Side-chain swaps in a nanobody against a TlpA family protein disulfide reductase

The target is a TlpA family protein disulfide reductase from Bacteroidota: MRKLLLLLLFLLPLHSFSQEKEMYAESILNKKAPVLVVEKWISDIPDTKGKFVLIDFWATWCTTYNLVIPQLNQFKTEFENDLIIIGISDESKRKVDKLIEPKIEYYSAIDSRRKSNKLLKLKALPHCIIIDPYGIVRWEGDPLLKGFELTSDVIKDIIKKYKNPKN

The starting nanobody, numbered sequentially rather than by an antibody scheme, is: EVQLVESGGGLVQPGGSLTLSCAASGFTVSDYIMAWYRQAPGKKRELVAGITTSGFIYYMDSVKGRFTISRDNAKNSVYLQMNSLRAEDTAVYYCAADFRTRRGSSLYWGQGTLVTVSS

Here is the predicted structure of the unmutated complex.
Amino acid sequence: MRKLLLLLLFLLPLHSFSQEKEMYAESILNKKAPVLVVEKWISDIPDTKGKFVLIDFWATWCTTYNLVIPQLNQFKTEFENDLIIIGISDESKRKVDKLIEPKIEYYSAIDSRRKSNKLLKLKALPHCIIIDPYGIVRWEGDPLLKGFELTSDVIKDIIKKYKNPKN
Amino acid sequence: EVQLVESGGGLVQPGGSLTLSCAASGFTVSDYIMAWYRQAPGKKRELVAGITTSGFIYYMDSVKGRFTISRDNAKNSVYLQMNSLRAEDTAVYYCAADFRTRRGSSLYWGQGTLVTVSS
Repeated sequence: MRKLLLLLLFLLPLHSFSQEKEMYAESILNKKAPVLVVEKWISDIPDTKGKFVLIDFWATWCTTYNLVIPQLNQFKTEFENDLIIIGISDESKRKVDKLIEPKIEYYSAIDSRRKSNKLLKLKALPHCIIIDPYGIVRWEGDPLLKGFELTSDVIKDIIKKYKNPKN
Repeated sequence: EVQLVESGGGLVQPGGSLTLSCAASGFTVSDYIMAWYRQAPGKKRELVAGITTSGFIYYMDSVKGRFTISRDNAKNSVYLQMNSLRAEDTAVYYCAADFRTRRGSSLYWGQGTLVTVSS
């Protein structure tokens, strides 16, 4: 009884000192992803069965797309066997089609009625989520947020950890 | 007070080189996405190069292999080394910092520095 209490006292100081992550949406980390419906596909419709899915919520008026898109193109190439990337814009197809550079090299869709943004209570862009093959969100946030960036190493770790859930 | 001051623009021959500098004050350059944009007469401002807080670097296709963006944290400065300059590189070059808000990006611009590539 007293030994267990001492163990609990040593655990209490360890959890207070992390830098706070700025969140652009209500957190769904480690929860089942909502069904995300798109209005129109610009690209072919991806086959996501058995794959990790990265969804990027973006818009042409949010100039960070200039760096997010090339970084996601790199991830598409690097993780082509395990990862499907989908960009979802709340703009019209005509507005998105005017973007010549950088070129989106992954799957691309339109949700001009903002159904997915409303489900996530999205407050700001850019916002990404990564969904494992079992439908669980394993990463969320601004992929460029200082201290919480989405990097190749982060994606490698997620794939390693969640590809085979018996681990 | 946030400030971005560009320098190093000028007249240069085709094939020549210039180094643009962007001295920042009022914030730390390594804490934000930093970028160079350019605007030629009658054209829209376009991203030339950018560097993220994680160190990811982007170049537009037409400058890749000729231009190098770098960041010097000790001098709180960002640079654009421009080599093998062409007439189509003629533009006003702007340093920008991406100040993130709840609504997304909010770019802060310097005043610009003119680069003219001409015989």

All structures here are predictions, and every effect on binding is computed from them, not measured.

The starting nanobody serves as the template until a mutant outranks it. The first mutant changes phenylalanine 56 to asparagine in CDR2 and arginine 100 to tyrosine in CDR3. Predicted binding is much weaker. In the template, Phe56 rests on the target's helical residues Pro70 and Gln71, while Arg100 lies against target Pro126 and forms a salt bridge with Asp142. The mutant gives up both that ring and that charge, but it cannot be placed reliably on the target, and neither swap can be blamed alone.

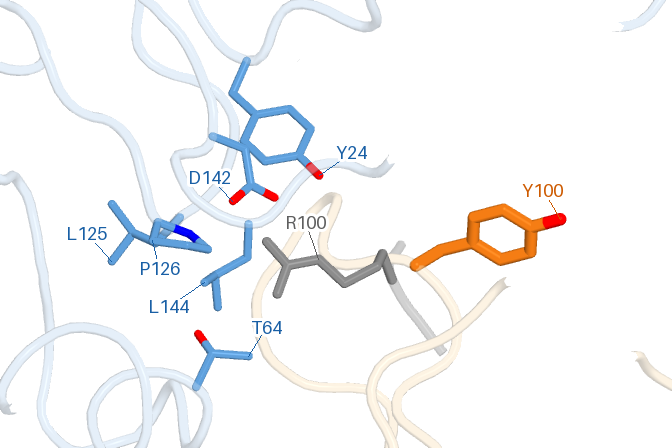
Arginine 100 to tyrosine, with the old side chain gray, the new one orange, and target residues including Pro126 and Asp142 blue. These views use one predicted model apiece and draw its polar contacts as dashes; the text goes by what most predictions agree on, which may be fewer bonds.

Changing only arginine 100 to phenylalanine is computed to be unfavorable. The modelled complex is again too uncertain to show new contacts. An uncharged ring cannot form a salt bridge with the target's Asp142, however, which is a plausible reason for the loss.

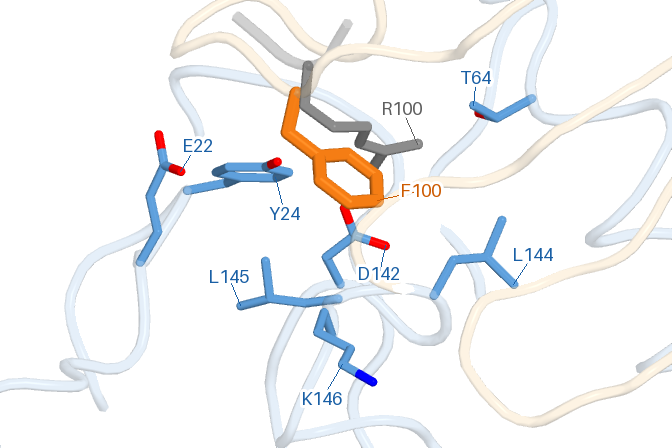
Arginine 100 to phenylalanine, shown with target Thr64, Asp142 and Leu144.

The next swap, tyrosine 58 to valine in CDR2, is predicted to boost binding greatly. Tyr58 packs against the target's Leu67 and Pro70 and hydrogen-bonds to its Glu101. Valine drops the hydrogen bond but keeps both nonpolar contacts, suggesting that a compact hydrophobic side chain fits this helical surface better. Elsewhere, binder Arg102 meets target Tyr24, and binder Thr52 leaves target Leu67. This mutant becomes the template.

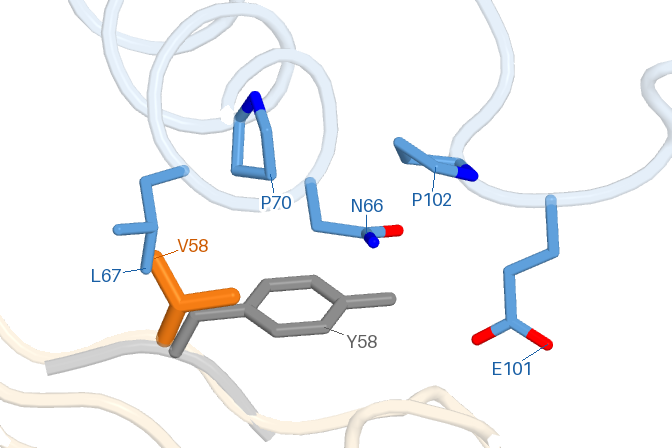
Tyrosine 58 to valine, shown with target Leu67, Pro70 and Glu101.

Serine 30 to glycine in CDR1 comes together with leucine 107 to lysine in CDR3, and predicted binding is stronger. Ser30 only grazes the target's Lys146, and glycine has no lasting contact. Lys107 turns leucine's faint contact with target Thr63 into a hydrogen bond, and binder Arg100 gains a hydrogen bond to the backbone of target Leu125. These polar contacts may explain the gain, although the swaps are not separated. Both are carried into the template.

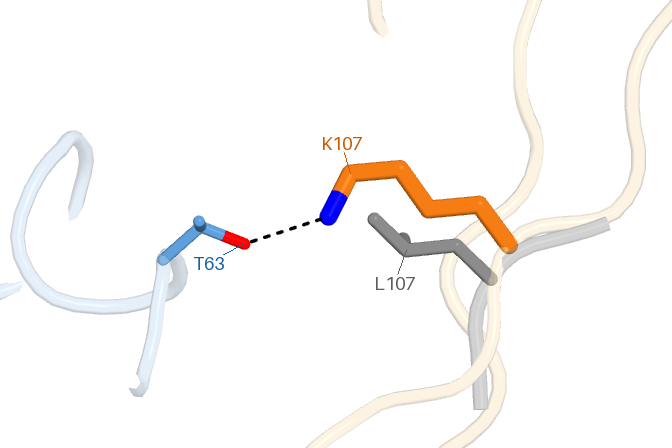
Leucine 107 to lysine, shown with target Thr63.

With arginine 100 changed to methionine, the nanobody is far less likely to bind, by the model. Arginine holds the target's Asp142 through a salt bridge and its Leu125 backbone through a hydrogen bond. Methionine instead lies against target Thr64, Pro126 and Leu144, while binder Arg102 shifts from target Tyr24 to Ala124. Nonpolar packing appears to be a poor substitute for the charged group.

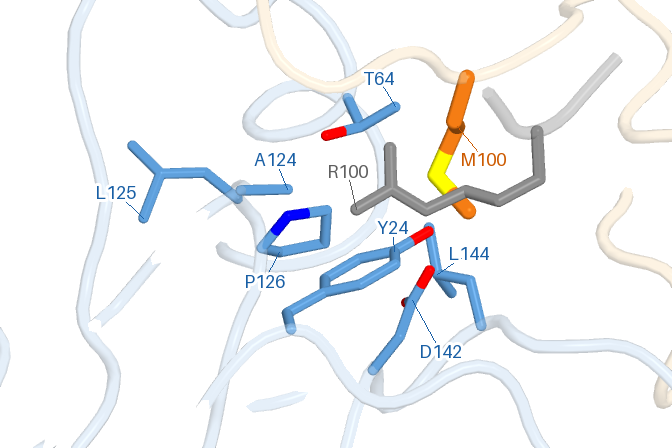
Arginine 100 to methionine, shown with target Thr64, Leu125, Pro126, Asp142 and Leu144.

Swapping valine 58 to arginine is predicted to diminish binding sharply. Arginine hydrogen-bonds to the side chain and backbone of the target's Asn66, touches its Pro70 and Pro102, and forms a salt bridge with its Glu101, but loses valine's contact with Leu67. Other CDR1 and CDR2 contacts rearrange too, some forming and some breaking. The new polar bonds probably cannot repay the cost of fitting a long, charged side chain where a small hydrophobic one sits. The template keeps Val58.

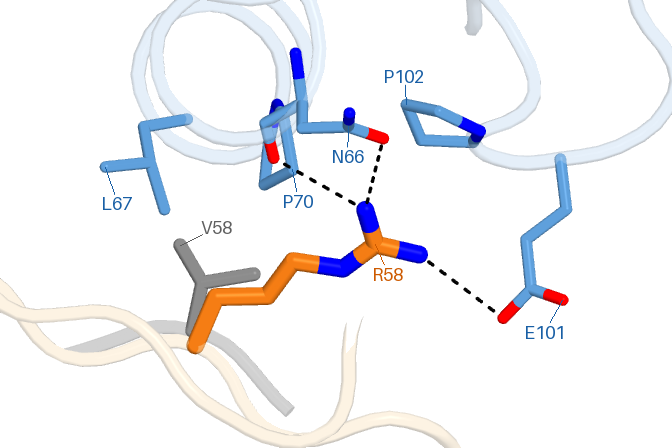
Valine 58 to arginine, shown with target Asn66, Leu67, Pro70, Glu101 and Pro102.

Two adjacent CDR3 swaps, arginine 103 to lysine and glycine 104 to tyrosine, together give weaker predicted binding. Position 103 trades a glancing contact with target Trp61 for one with Glu22. Gly104 brushes the target's Cys62 and Leu125, whereas tyrosine finds no stable partner. Such faint contacts explain little, though losing glycine's flexibility could alter the loop.

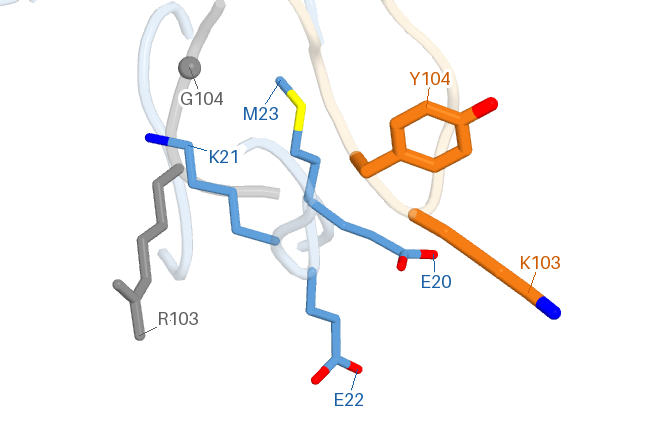
Arginine 103 to lysine and glycine 104 to tyrosine, with the old binder laid onto the new pose and target Glu20 through Met23 drawn.

The combination of isoleucine 33 to leucine in CDR1 and serine 54 to threonine in CDR2 is computed to be strongly unfavorable. Both positions keep their target partners, Leu67 and Leu144 for the first and Glu149 for the second. Yet binder Phe56 loses a contact with target Gln74, and binder Arg102 loses target Tyr24. Small changes in branching may disturb how the whole nanobody sits, but either swap could be responsible.

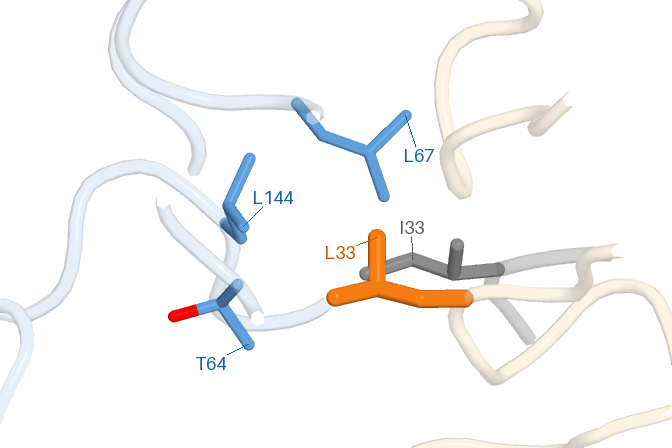
Isoleucine 33 to leucine, shown with target Thr64, Leu67 and Leu144.

Changing lysine 107 to isoleucine in CDR3 makes the nanobody less likely to bind, by the model. The hydrogen bond to the target's Thr63 gives way to a marginal contact, much like that of the original leucine. This single swap supports the idea that the threonine's hydroxyl is better served by a polar partner.

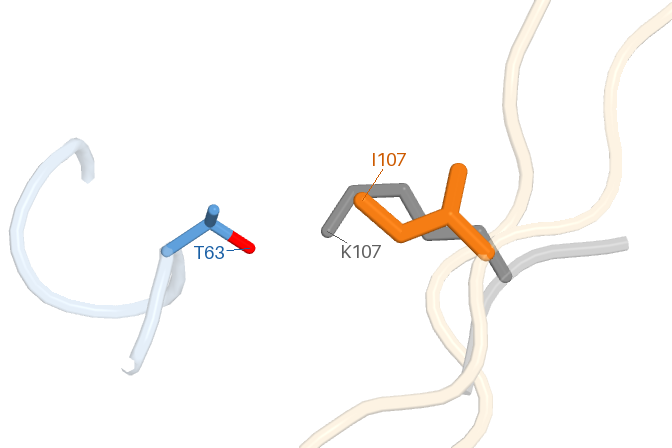
Lysine 107 to isoleucine, shown with target Thr63.

The next mutant takes arginine 100 to asparagine, and predicted binding is far weaker. Asparagine makes no persistent contact, so the links to target Asp142 and the Leu125 backbone both disappear. Polarity alone seems insufficient when the side chain is short and neutral.

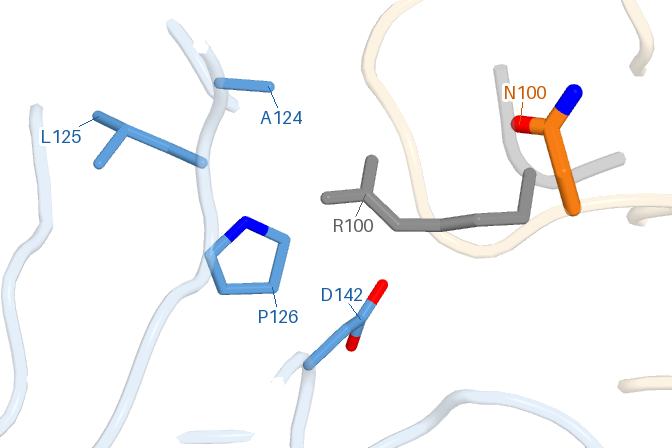
Arginine 100 to asparagine, shown with target Leu125, Pro126 and Asp142.

One step along CDR3, threonine 101 to leucine is predicted to diminish binding. Thr101 has no regular partner on the target, and leucine only skims the target's Tyr24 and Leu145. Meanwhile, binder Arg100 loses its hydrogen bond to the backbone of target Leu125, so the swap may act by unsettling its neighbor.

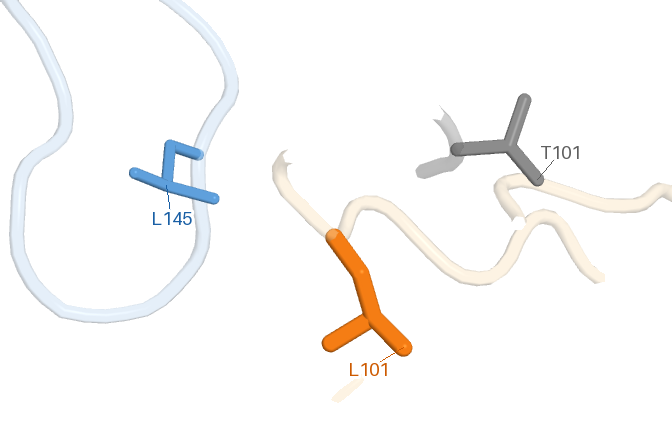
Threonine 101 to leucine, with the old binder laid onto the new pose and target Leu145 drawn.

Pairing phenylalanine 56 to lysine with glycine 104 to phenylalanine leaves the nanobody much less likely to bind, by the model. In the template, Phe56 covers the target's Pro70, Gln71 and Gln74, and Gly104 lightly touches its Cys62 and Leu125. No dependable arrangement emerges for the mutant. Losing the ring on the helix and crowding CDR3 are both possible causes.

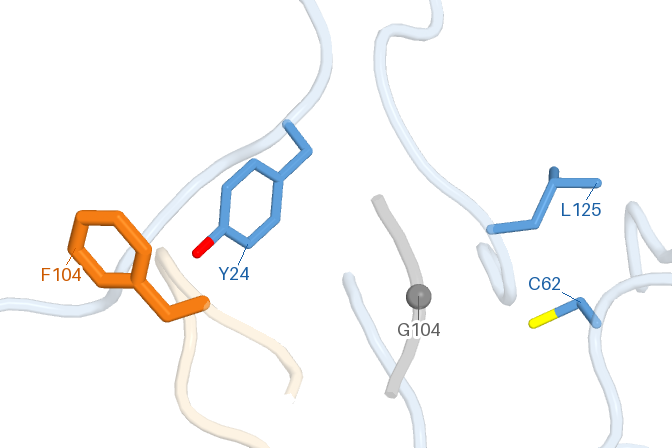
Glycine 104 to phenylalanine, with the mutant laid onto the template's pose and target Tyr24, Cys62 and Leu125 drawn.

Isoleucine 33 to leucine, now combined with phenylalanine 56 to asparagine, is computed to be highly unfavorable. The swaps affect the residues that pack against target Leu67 and Leu144 and against the helix around target Pro70. The model cannot settle on a binding position, so the new contacts are unknown. The result fits a need for well-shaped nonpolar side chains here, without isolating either position.

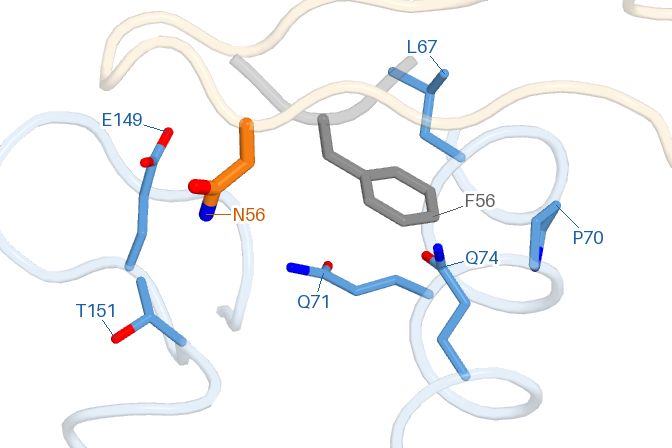
Phenylalanine 56 to asparagine, shown with target Pro70, Gln71 and Gln74.

In CDR1, tyrosine 32 to alanine gives stronger predicted binding. Neither side chain is in sustained contact with the target. Elsewhere, binder Asp31 stops packing against target Lys146, though their salt bridge remains, and binder Arg102 leaves target Tyr24. The contacts do not account for the gain. Ala32 joins the template.

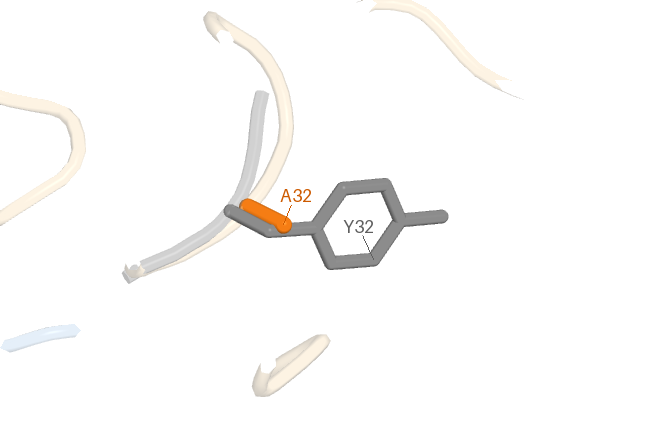
Tyrosine 32 to alanine, with no target residue close enough to be drawn.

Swapping threonine 53 to lysine in CDR2 is predicted to diminish binding greatly. Thr53 sits against the target's Lys146 and hydrogen-bonds to its Glu149, while the mutant yields no trustworthy complex. Lysine could in principle pair with the glutamate, but it may be too long for the space or be repelled by the target's own lysine.

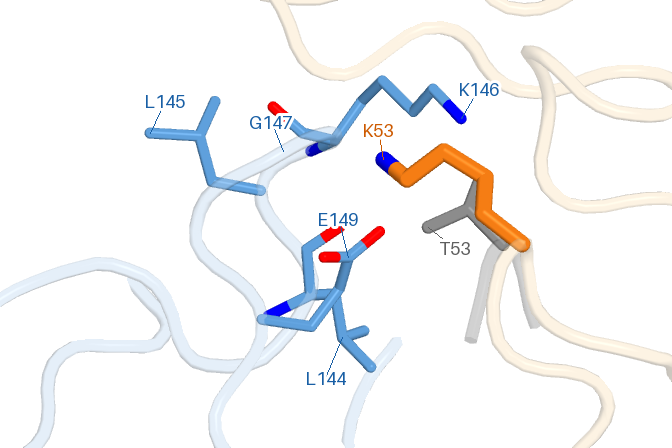
Threonine 53 to lysine, with the mutant laid onto the template's pose and target residues including Lys146 and Glu149 drawn.

Arginine 100 to tyrosine, this time as a single swap, is computed to be very unfavorable. Arginine contacts the target's Leu144 in addition to its Leu125 backbone and Asp142. Tyrosine hydrogen-bonds to those last two and packs against target Thr64, Pro126 and Asp142, but cannot make the salt bridge. Since phenylalanine, methionine and asparagine also fall short, positive charge is probably what sets arginine apart.

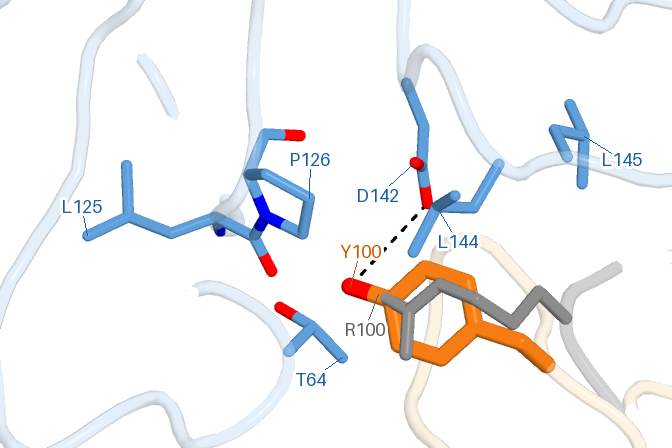
Arginine 100 to tyrosine, shown with target Thr64, Leu125, Pro126 and Asp142.

The best design overall carries serine 30 to glycine, tyrosine 32 to alanine, tyrosine 58 to valine and leucine 107 to lysine. Its predicted binding is much stronger than that of the starting nanobody, and its interface is modelled with confidence.

Its sequence is: EVQLVESGGGLVQPGGSLTLSCAASGFTVGDAIMAWYRQAPGKKRELVAGITTSGFIVYMDSVKGRFTISRDNAKNSVYLQMNSLRAEDTAVYYCAADFRTRRGSSKYWGQGTLVTVSS

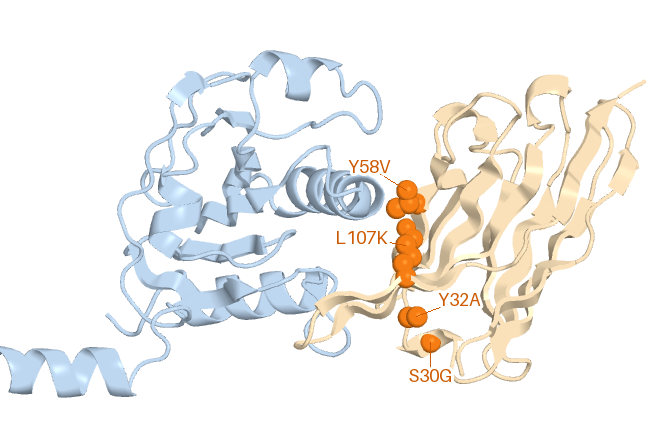
The whole final complex, with the target pale blue, the binder pale orange and the side chains that differ from the start as orange spheres.

Against this target, the predictions favor a binder that combines close nonpolar packing with specific polar contacts. On the target's helical surface, they favor a compact hydrophobic residue such as Val58 over Leu67 and Pro70. Beside it, binder Phe56 covers target Pro70 and Gln71, Ile33 spans target Leu67 and Leu144, and framework Leu47 meets target Asn66. Keeping Phe56 and Ile33 looks prudent, though they are changed only in double mutants.

On the target's loops, the clearest preference is for binder Arg100, long and positively charged, reaching Asp142 and the Leu125 backbone. The binder's small Thr53 and Ser54 meet target Glu149, its Asp31 pairs with target Lys146, its Arg102 rests on target Phe148, and the backbone of its Asp61 bonds to target Glu101. Lysine is favored over isoleucine at binder position 107 and, for unclear reasons, alanine over tyrosine at 32.

The predictions argue against neutral residues at binder position 100, large polar ones at 58, lysine at 53, leucine at 101 and, less certainly, aromatic rings at 104. Added hydrogen bonds or packing do not by themselves improve predicted binding, and a side chain's size and charge appear to matter more.